How can a binder grip a surface where acidic side chains, greasy side chains and exposed backbone sit side by side? Charged and polar groups need partners to make up for the water they lose, while nonpolar groups need a close fit. This site on a bacterial DUF4258 domain-containing protein poses that problem to a nanobody (VHH).

Target sequence: MIRYDPHAFFQINRREILTSLVEETIANPDKIETKGNKCSFLKCYPERRKMLRVVTREDDHEYVITAYFDRRKPCG

Starting binder sequence: QVQLQESGGGLVQPGGSLRLSCAASGSTFSISYMGWYRQPPGKQREWVATIYQSGSPYYADSVKGRFAISRDNAKNTVYLQMNDLKPEDTAVYYCNALRRTGMSWGQGTQVTVSS

Modelled complex:
Amino acid sequence: MIRYDPHAFFQINRREILTSLVEETIANPDKIETKGNKCSFLKCYPERRKMLRVVTREDDHEYVITAYFDRRKPCG
Amino acid sequence: QVQLQESGGGLVQPGGSLRLSCAASGSTFSISYMGWYRQPPGKQREWVATIYQSGSPYYADSVKGRFAISRDNAKNTVYLQMNDLKPEDTAVYYCNALRRTGMSWGQGTQVTVSS
């Protein structure tokens, strides 16, 4: 089961990001980036014209550290 | 390096069932999750289901309640049980695996749902 760091869950709710989008982005990413002990899954949501970035532990892709629409990564 | 081999595709009538298998070989200890995609005729490849090492399954809305993904860790094999099949489920079904270094893909197995 995908689990959320308590801070991540609070931020995801504040940002109005559905957990279903987080789940989809990890399972069906457009791009994966690994840096240190973290892994980022990115997926374009054309309706939002933005990439959703979901950050997980590198050693546990079911543990979500944070998620947000990355304004630095537009998509259309 | 991970190699994926799908099997179990075929021709089935609407309302029927099929069970797809995907056997993983090679450096399988690095696999985070495995799953299934499908490519309907003339359409883009679409996600179907994913199962994590933990056994947690996730499904596309179009298949929820009809398809079930499962895994046999001893055999490094993932299964897709497809029930209540519809003509729109006709596609080449591809197995995938997420490894630390990226996504690995199988060669695909044809599923045809037709009267």
């Amino acid at each position: 089961m995908i689990r959320y760091d308590p801070h991540a869950f609070f931020q995801i709710n504040r940002r109005e990001i559905l957990t279903s989008l987080v789940e989809e982005t990890i399972a069906n990413p457009d791009k994966i980036e690994t840096k240190g002990n973290k892994c980022s899954f990115l997926k374009c949501y054309p309706e939002r014209r933005k990439m959703l970035r979901v950050v997980t532990r590198e050693d546990d892709h079911e543990y979500v550290i944070t998620a947000y629409f990355d304004r630095r990564k537009p998509c259309g | 390096q991970v190699q994926l081999q799908e099997s179990g595709g075929g021709l089935v009538q609407p309302g029927g069932s099929l069970r797809l298998s995907c056997a993983a070989s090679g450096s399988t200890f690095s696999i985070s999750y495995m799953g299934w995609y499908r490519q309907p005729p003339g359409k883009q490849r679409e996600w179907v289901a994913t199962i994590y090492q933990s056994g947690s399954p996730y499904y596309a809305d179009s298949v929820k309640g009809r398809f079930a993904i499962s895994r046999d860790n001893a055999k490094n094999t993932v299964y897709l049980q497809m029930n209540d099949l519809k003509p729109e489920d006709t596609a080449v079904y591809y197995c995938n695996a997420l490894r630390r270094t990226g996504m690995s893909w199988g060669q695909g197995t044809q599923v045809t749902v037709s009267s």

Numbering runs sequentially along each chain and follows no antibody scheme. All structures and effects here come from a structure prediction model, and real binding may differ.

The site includes the target's helical E23, E24, I26 and A27, strand residues I32 and F41, and loop residues M1, I2, N28, P29, E58, H61 and E62. Each candidate carries one or more swaps in the binder and is compared with the reference, the best design up to that point.

Would you expect Q to K at position 53 and Y to F at position 58, both in CDR2, to loosen the binder's hold?

Result: No, the predicted hold tightens, and this candidate becomes the reference. Q53 has no lasting contact, whereas K53 grazes the target's E62, a plausible match of charges. F58 gives up tyrosine's hydrogen bond to the target's I2 backbone and lies against E23 and E24. The binder's S54 gains a bond to the M1 backbone, while its Y33 and Y37 lose theirs to the A27 backbone. Neither swap can be credited alone.

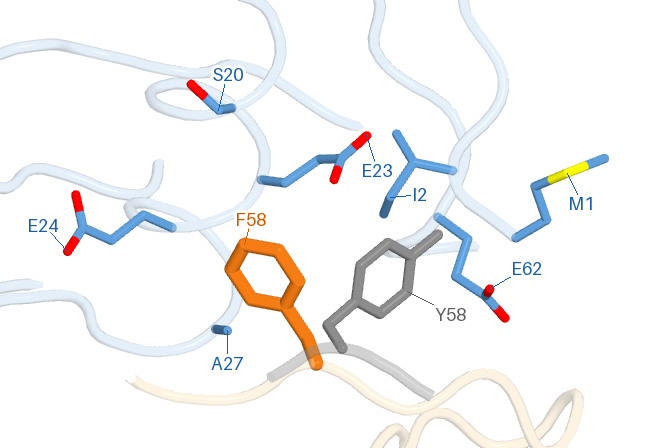
Y to F at position 58, with the old side chain gray, the new one orange, and target residues including I2, E23 and E24 blue. Throughout, dashed lines are the polar contacts of just the one model drawn; the description keeps to bonds found in a majority of the models.

In which direction does S to P at position 32, in CDR1, push binding?

Result: Sharply downward, in the prediction. The reference's S32 rests against the target's H61 and hydrogen-bonds to it. With proline, the model cannot place the binder reliably. Proline has no hydroxyl and restricts the backbone, and either could be responsible.

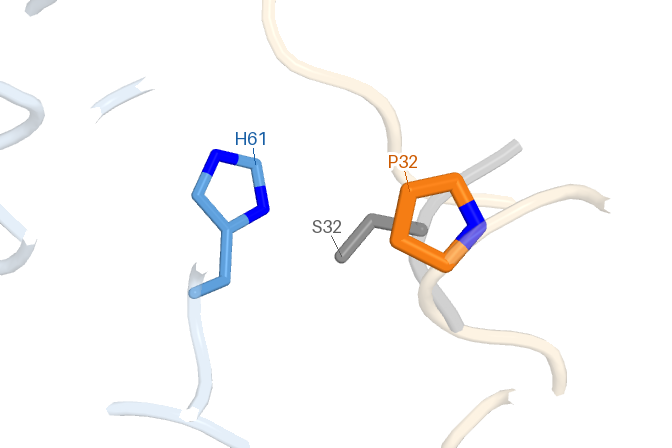
S to P at position 32, overlaid on the earlier design's pose, with target H61.

Would F to K at position 58 disrupt binding?

Result: Yes, predicted binding is severely disrupted. F58 lies against the target's E23 and E24, so a positive charge might seem welcome, yet no dependable complex emerges. The ring's broad surface probably matters more here than charge pairing.

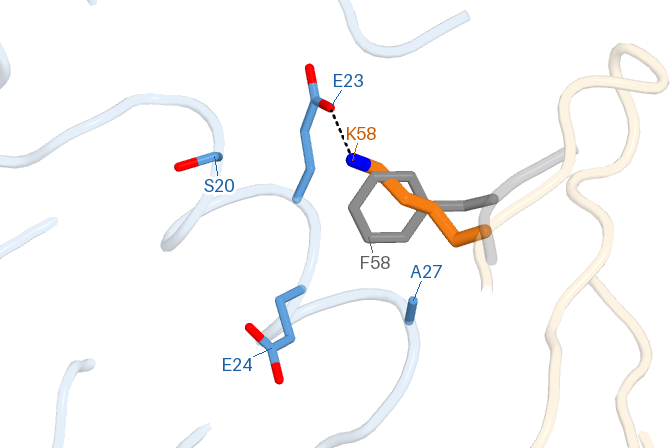
F to K at position 58, with target S20, E23, E24 and A27.

Could S to G at position 54, in CDR2, give the binder a tighter hold?

Result: No, the modelled hold is far looser. S54 hydrogen-bonds to the target's M1 backbone and to E62. Glycine removes the hydroxyl and adds flexibility, and the binder's placement becomes uncertain. This small polar side chain appears to be an anchor.

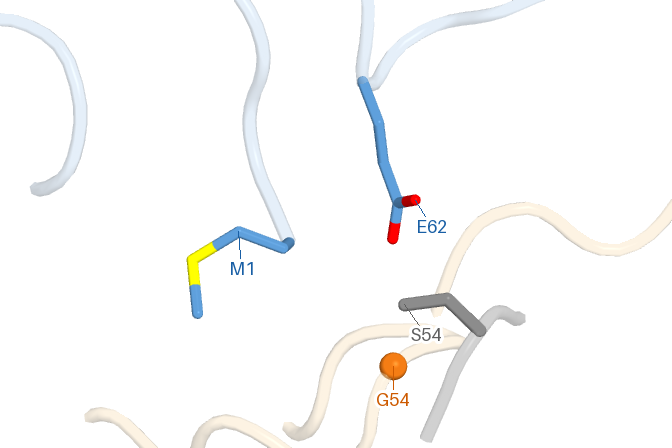
S to G at position 54, with target M1 and E62.

Identify the impact of Y to D at position 33, in CDR1, on binding strength.

Result: Predicted binding strength decreases. Y33 covers the target's I26 and A27 and hydrogen-bonds to the I26 backbone. D33 bonds to H61 instead, and the binder's S32 loses its contact with that histidine. New bonds from the binder's K53 to the D59 backbone and from S56 to E62 do not make up the difference. A short, charged side chain seems poor cover for this nonpolar patch.

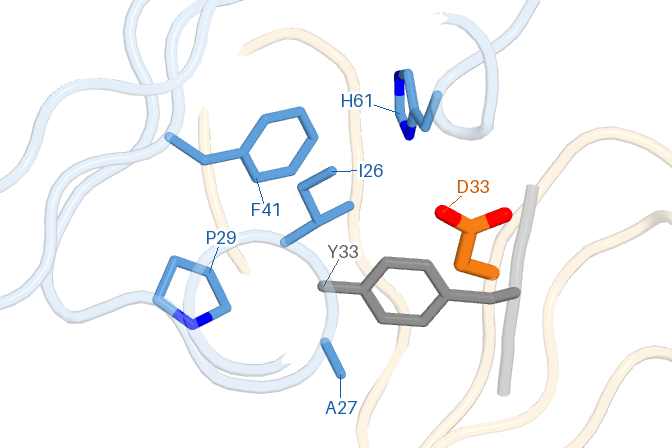
Y to D at position 33, with target residues including I26, A27 and H61.

Briefly: Y to M at position 33 plus M to L at position 103, in CDR3, and binding?

Result: Little predicted effect, so the reference stands. M33 loses the backbone bond but still meets the target's I26 and reaches F41, suggesting that a long nonpolar chain can stand in for the ring. L103 gives up methionine's faint contact with the target's P29 and I32. The paired swaps could also mask opposing effects.

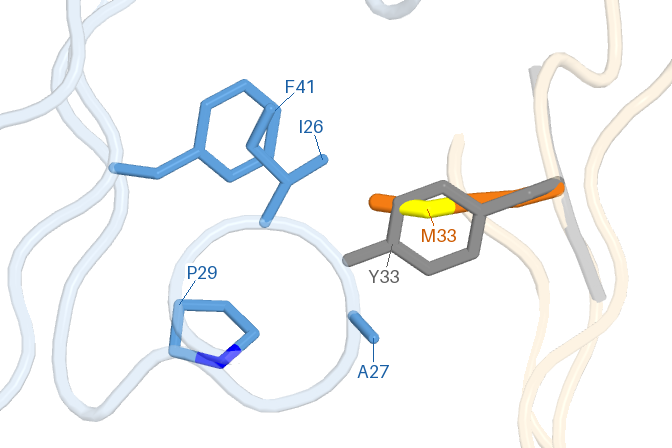
Y to M at position 33, with target I26, A27, P29 and F41.

Would you expect Y to F at position 52, in CDR2, to loosen the binder's hold?

Result: No, it tightens the computed hold, and F52 enters the reference. The ring keeps its contacts with the target's I2, I26 and E62 and adds A27, while the binder's F58 trades E24 for I2. Y52 makes no hydrogen bond to the target, so dropping its hydroxyl may spare the cost of burying an unpartnered polar group.

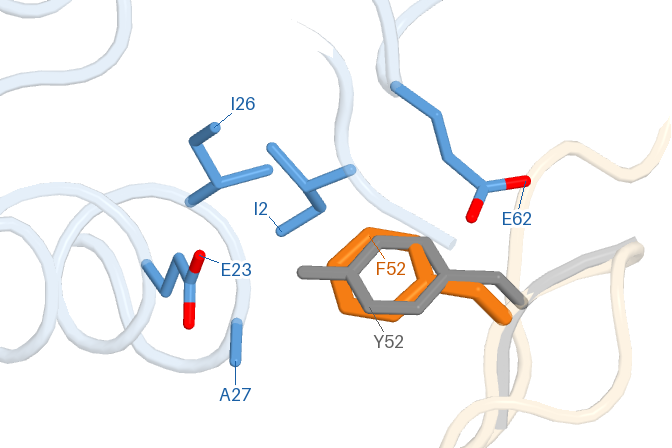
Y to F at position 52, with target residues including I2, I26, A27 and E62.

In which direction does F to T at position 52 push binding?

Result: Steeply downward, by the model's estimate. F52 spans the target's I2, I26, A27 and E62, whereas the threonine candidate finds no convincing position on the target. A small, partly polar side chain probably cannot fill the ring's space.

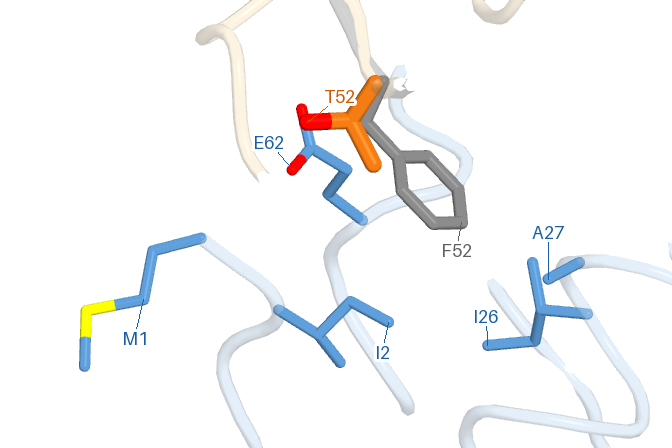
F to T at position 52, overlaid on the earlier design's pose, with target residues including I2, I26, A27 and E62.

Would S to E at position 32 disrupt binding?

Result: Yes, expected binding drops drastically. Glutamate replaces the serine that bonds to the target's H61, and no trustworthy arrangement results. It is longer and brings negative charge to an already acidic region. Together with the proline result, this suggests a need for a small, neutral hydrogen-bonding group.

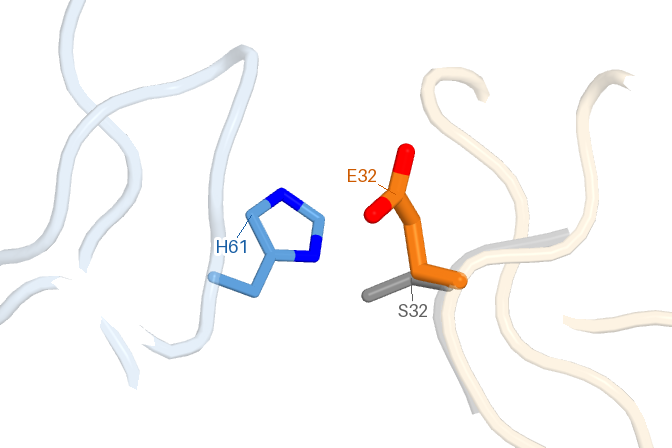
S to E at position 32, with target H61.

Could Y to R at position 33 give the binder a tighter hold?

Result: No, the predicted hold stays similar, and Y33 is retained. R33 preserves the hydrogen bond to the target's I26 backbone but not the ring's close fit against I26 and A27. Elsewhere, the binder's S56 gains a bond to E62, its W47 meets A27, and its F52 leaves A27. Reaching I26, as methionine also does, may matter more than being aromatic.

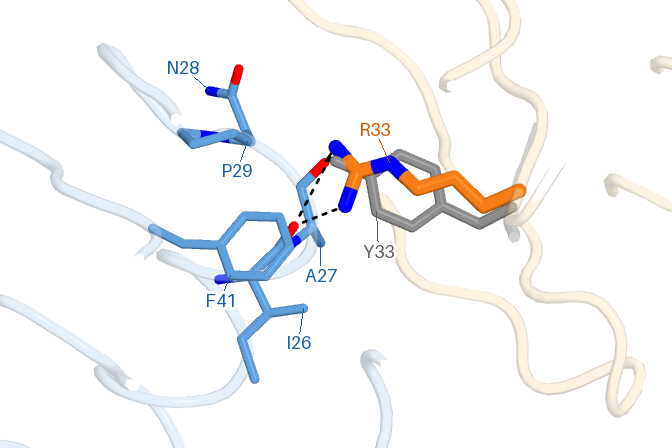
Y to R at position 33, with target residues including I26, A27 and F41.

Identify the impact of T to D at position 101, in CDR3, on binding strength.

Result: Computed binding strength increases, and D101 joins the reference. Neither side chain makes lasting contact with the target, although the binder's framework residue W47 now rests against the target's A27. An indirect effect on the loop is possible, but the contacts do not explain the gain.

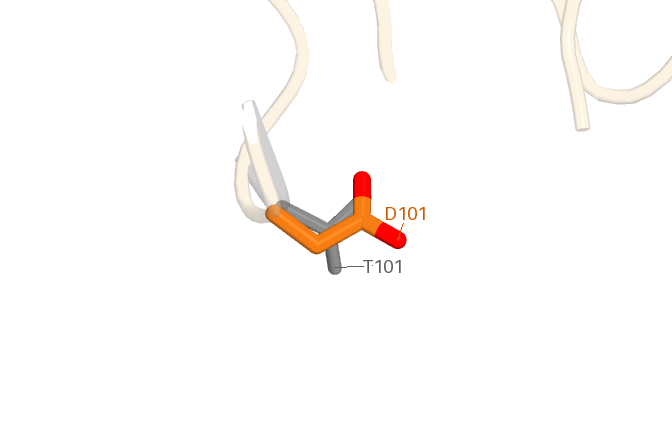
T to D at position 101, with no target residue near enough to be drawn.

Briefly: F to Y at position 58 and binding?

Result: It improves predicted binding, so tyrosine returns to the reference. Both rings touch the target's I2, E23 and A27, and the starting design's bond to the I2 backbone does not reappear. The binder's F52 loses contact with A27. These contacts offer no clear reason for the gain. The result hints that K53 drove the earlier paired improvement, though the surrounding sequence has since changed.

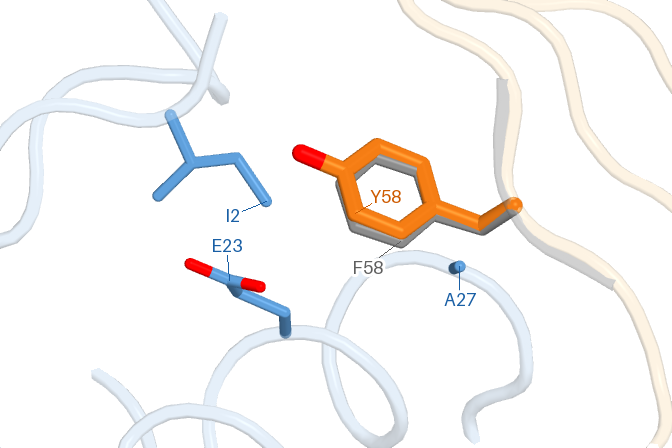
F to Y at position 58, with target I2, E23 and A27.

Would you expect S to L at position 54 to loosen the binder's hold?

Result: Yes, the modelled hold loosens. Serine's hydrogen bonds to the target's M1 backbone and E62 give way to a glancing contact between leucine and E62. Since both glycine and leucine fare worse, the missing hydroxyl is the likely common cause.

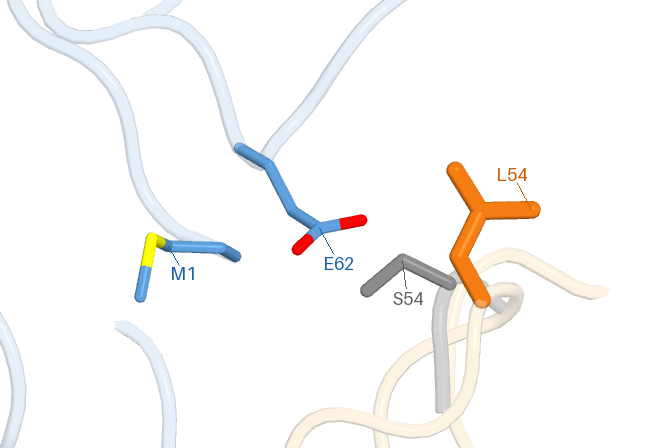
S to L at position 54, with target M1 and E62.

In which direction do T to F at position 50 and S to H at position 54, both in CDR2, push binding?

Result: Far downward, according to the prediction. In the reference, T50 sits against the target's A27 and bonds to its backbone, while S54 bonds to M1 and E62. With rings replacing both small hydroxyl side chains, the model settles on no reliable complex. Crowding and lost bonds are plausible causes, but the two swaps cannot be separated.

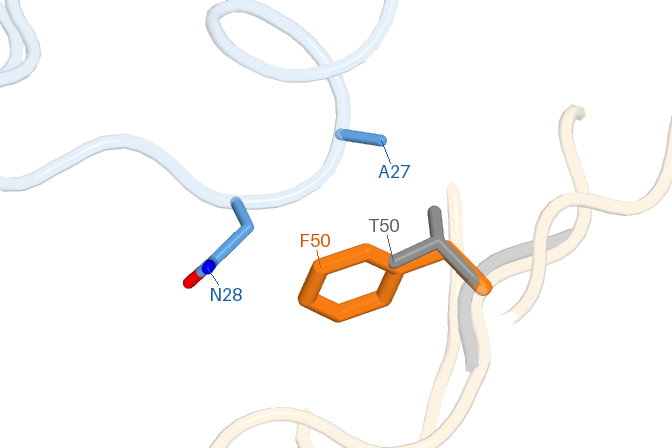
T to F at position 50, overlaid on the earlier design's pose, with target A27 and N28.

Would F to Y at position 52 disrupt binding?

Result: Yes, computed binding is badly disrupted. Y52 still touches the target's I26 and E62 but loses I2. The binder's T50 also loses its bond to the A27 backbone, and its Y58 loses contact with A27. The added hydroxyl may unsettle this cluster, which agrees with the earlier preference for phenylalanine.

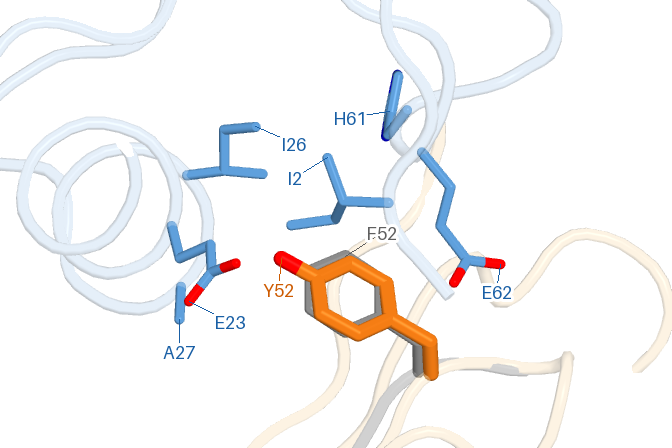
F to Y at position 52, with target residues including I2, I26, A27 and E62.

Could R to M at position 100, in CDR3, give the binder a tighter hold?

Result: No, the expected hold stays about the same, and R100 is kept. Arginine lies along the target's E58 and forms a salt bridge with it, while methionine keeps only the nonpolar contact. The charge pair seems to add little, as is common when water competes for both partners.

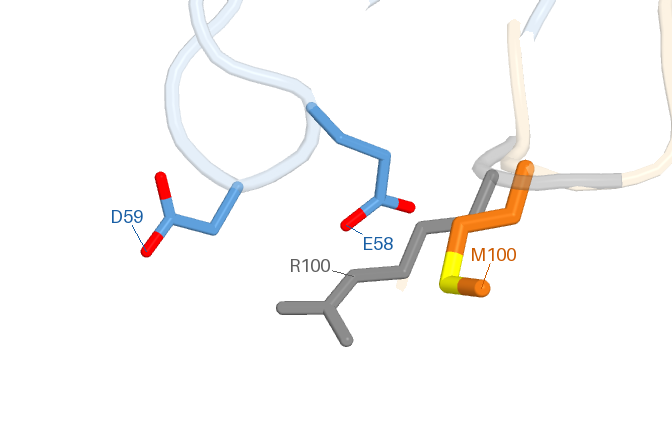
R to M at position 100, with target E58 and D59.

Identify the impact of Y to G at position 33 on binding strength.

Result: Predicted binding strength decreases, and the reference stands. Glycine loses tyrosine's contacts with the target's I26 and A27, and the binder settles in an altered position. Its F52 exchanges I2 for A27, its L98 leaves F41 and H61 for P29, and its R100 backbone bonds to T34. A long side chain at position 33 probably helps to seat the binder.

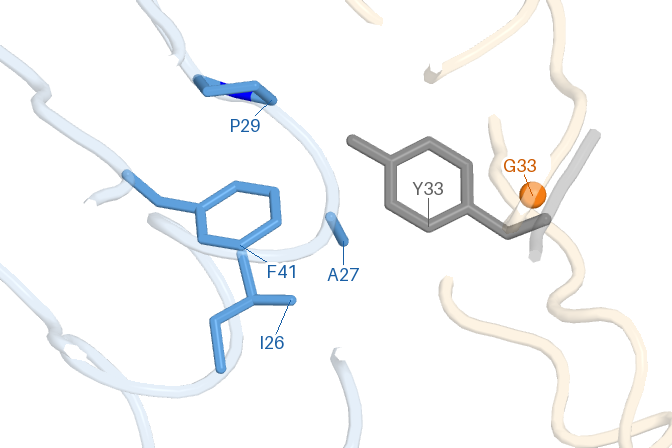
Y to G at position 33, with target I26, A27, P29 and F41.

The best design overall carries Y to F at position 52, Q to K at position 53 and T to D at position 101, with position 58 back at tyrosine. It is predicted to bind far better than the starting binder, and its interface is modelled with confidence.

Final binder sequence: QVQLQESGGGLVQPGGSLRLSCAASGSTFSISYMGWYRQPPGKQREWVATIFKSGSPYYADSVKGRFAISRDNAKNTVYLQMNDLKPEDTAVYYCNALRRDGMSWGQGTQVTVSS

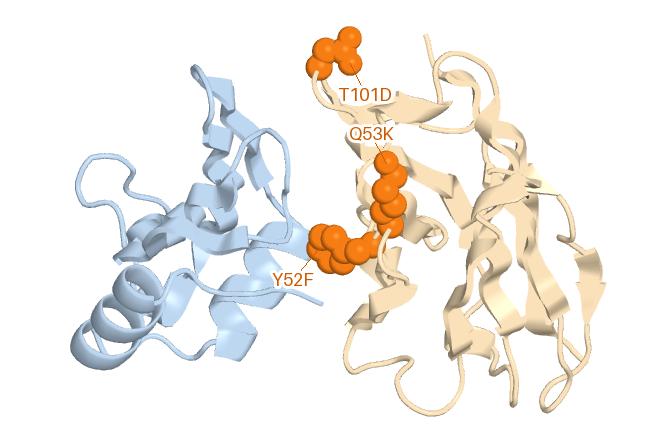
The whole final complex, with the target pale blue, the binder pale orange, and side chains that differ from the start as orange spheres.

What does this target want from a binder? The predictions favor aromatic cover over its I2, I26 and A27: phenylalanine at binder position 52 and a ring at 58, preferably tyrosine in the final setting. Position 33 needs enough length to reach the target's I26, with tyrosine and arginine both serving, and apparently methionine too.

Around this patch, the predictions favor small hydroxyl side chains: S32 for the target's H61, and S54 for its M1 backbone and E62. The binder's T50, S56, Y37, W47 and L98 also contact the target, though none is tested alone. D101 is favored for unclear reasons, K53 is supported only as part of a pair, and the salt bridge from R100 looks dispensable.

The predictions argue against proline or glutamate at 32, glycine or aspartate at 33, threonine or tyrosine at 52, glycine or leucine at 54, lysine at 58, and bulky rings at 50 and 54 together. Although the site is acidic, they favor close fit and well-placed hydrogen bonds over charge pairing alone.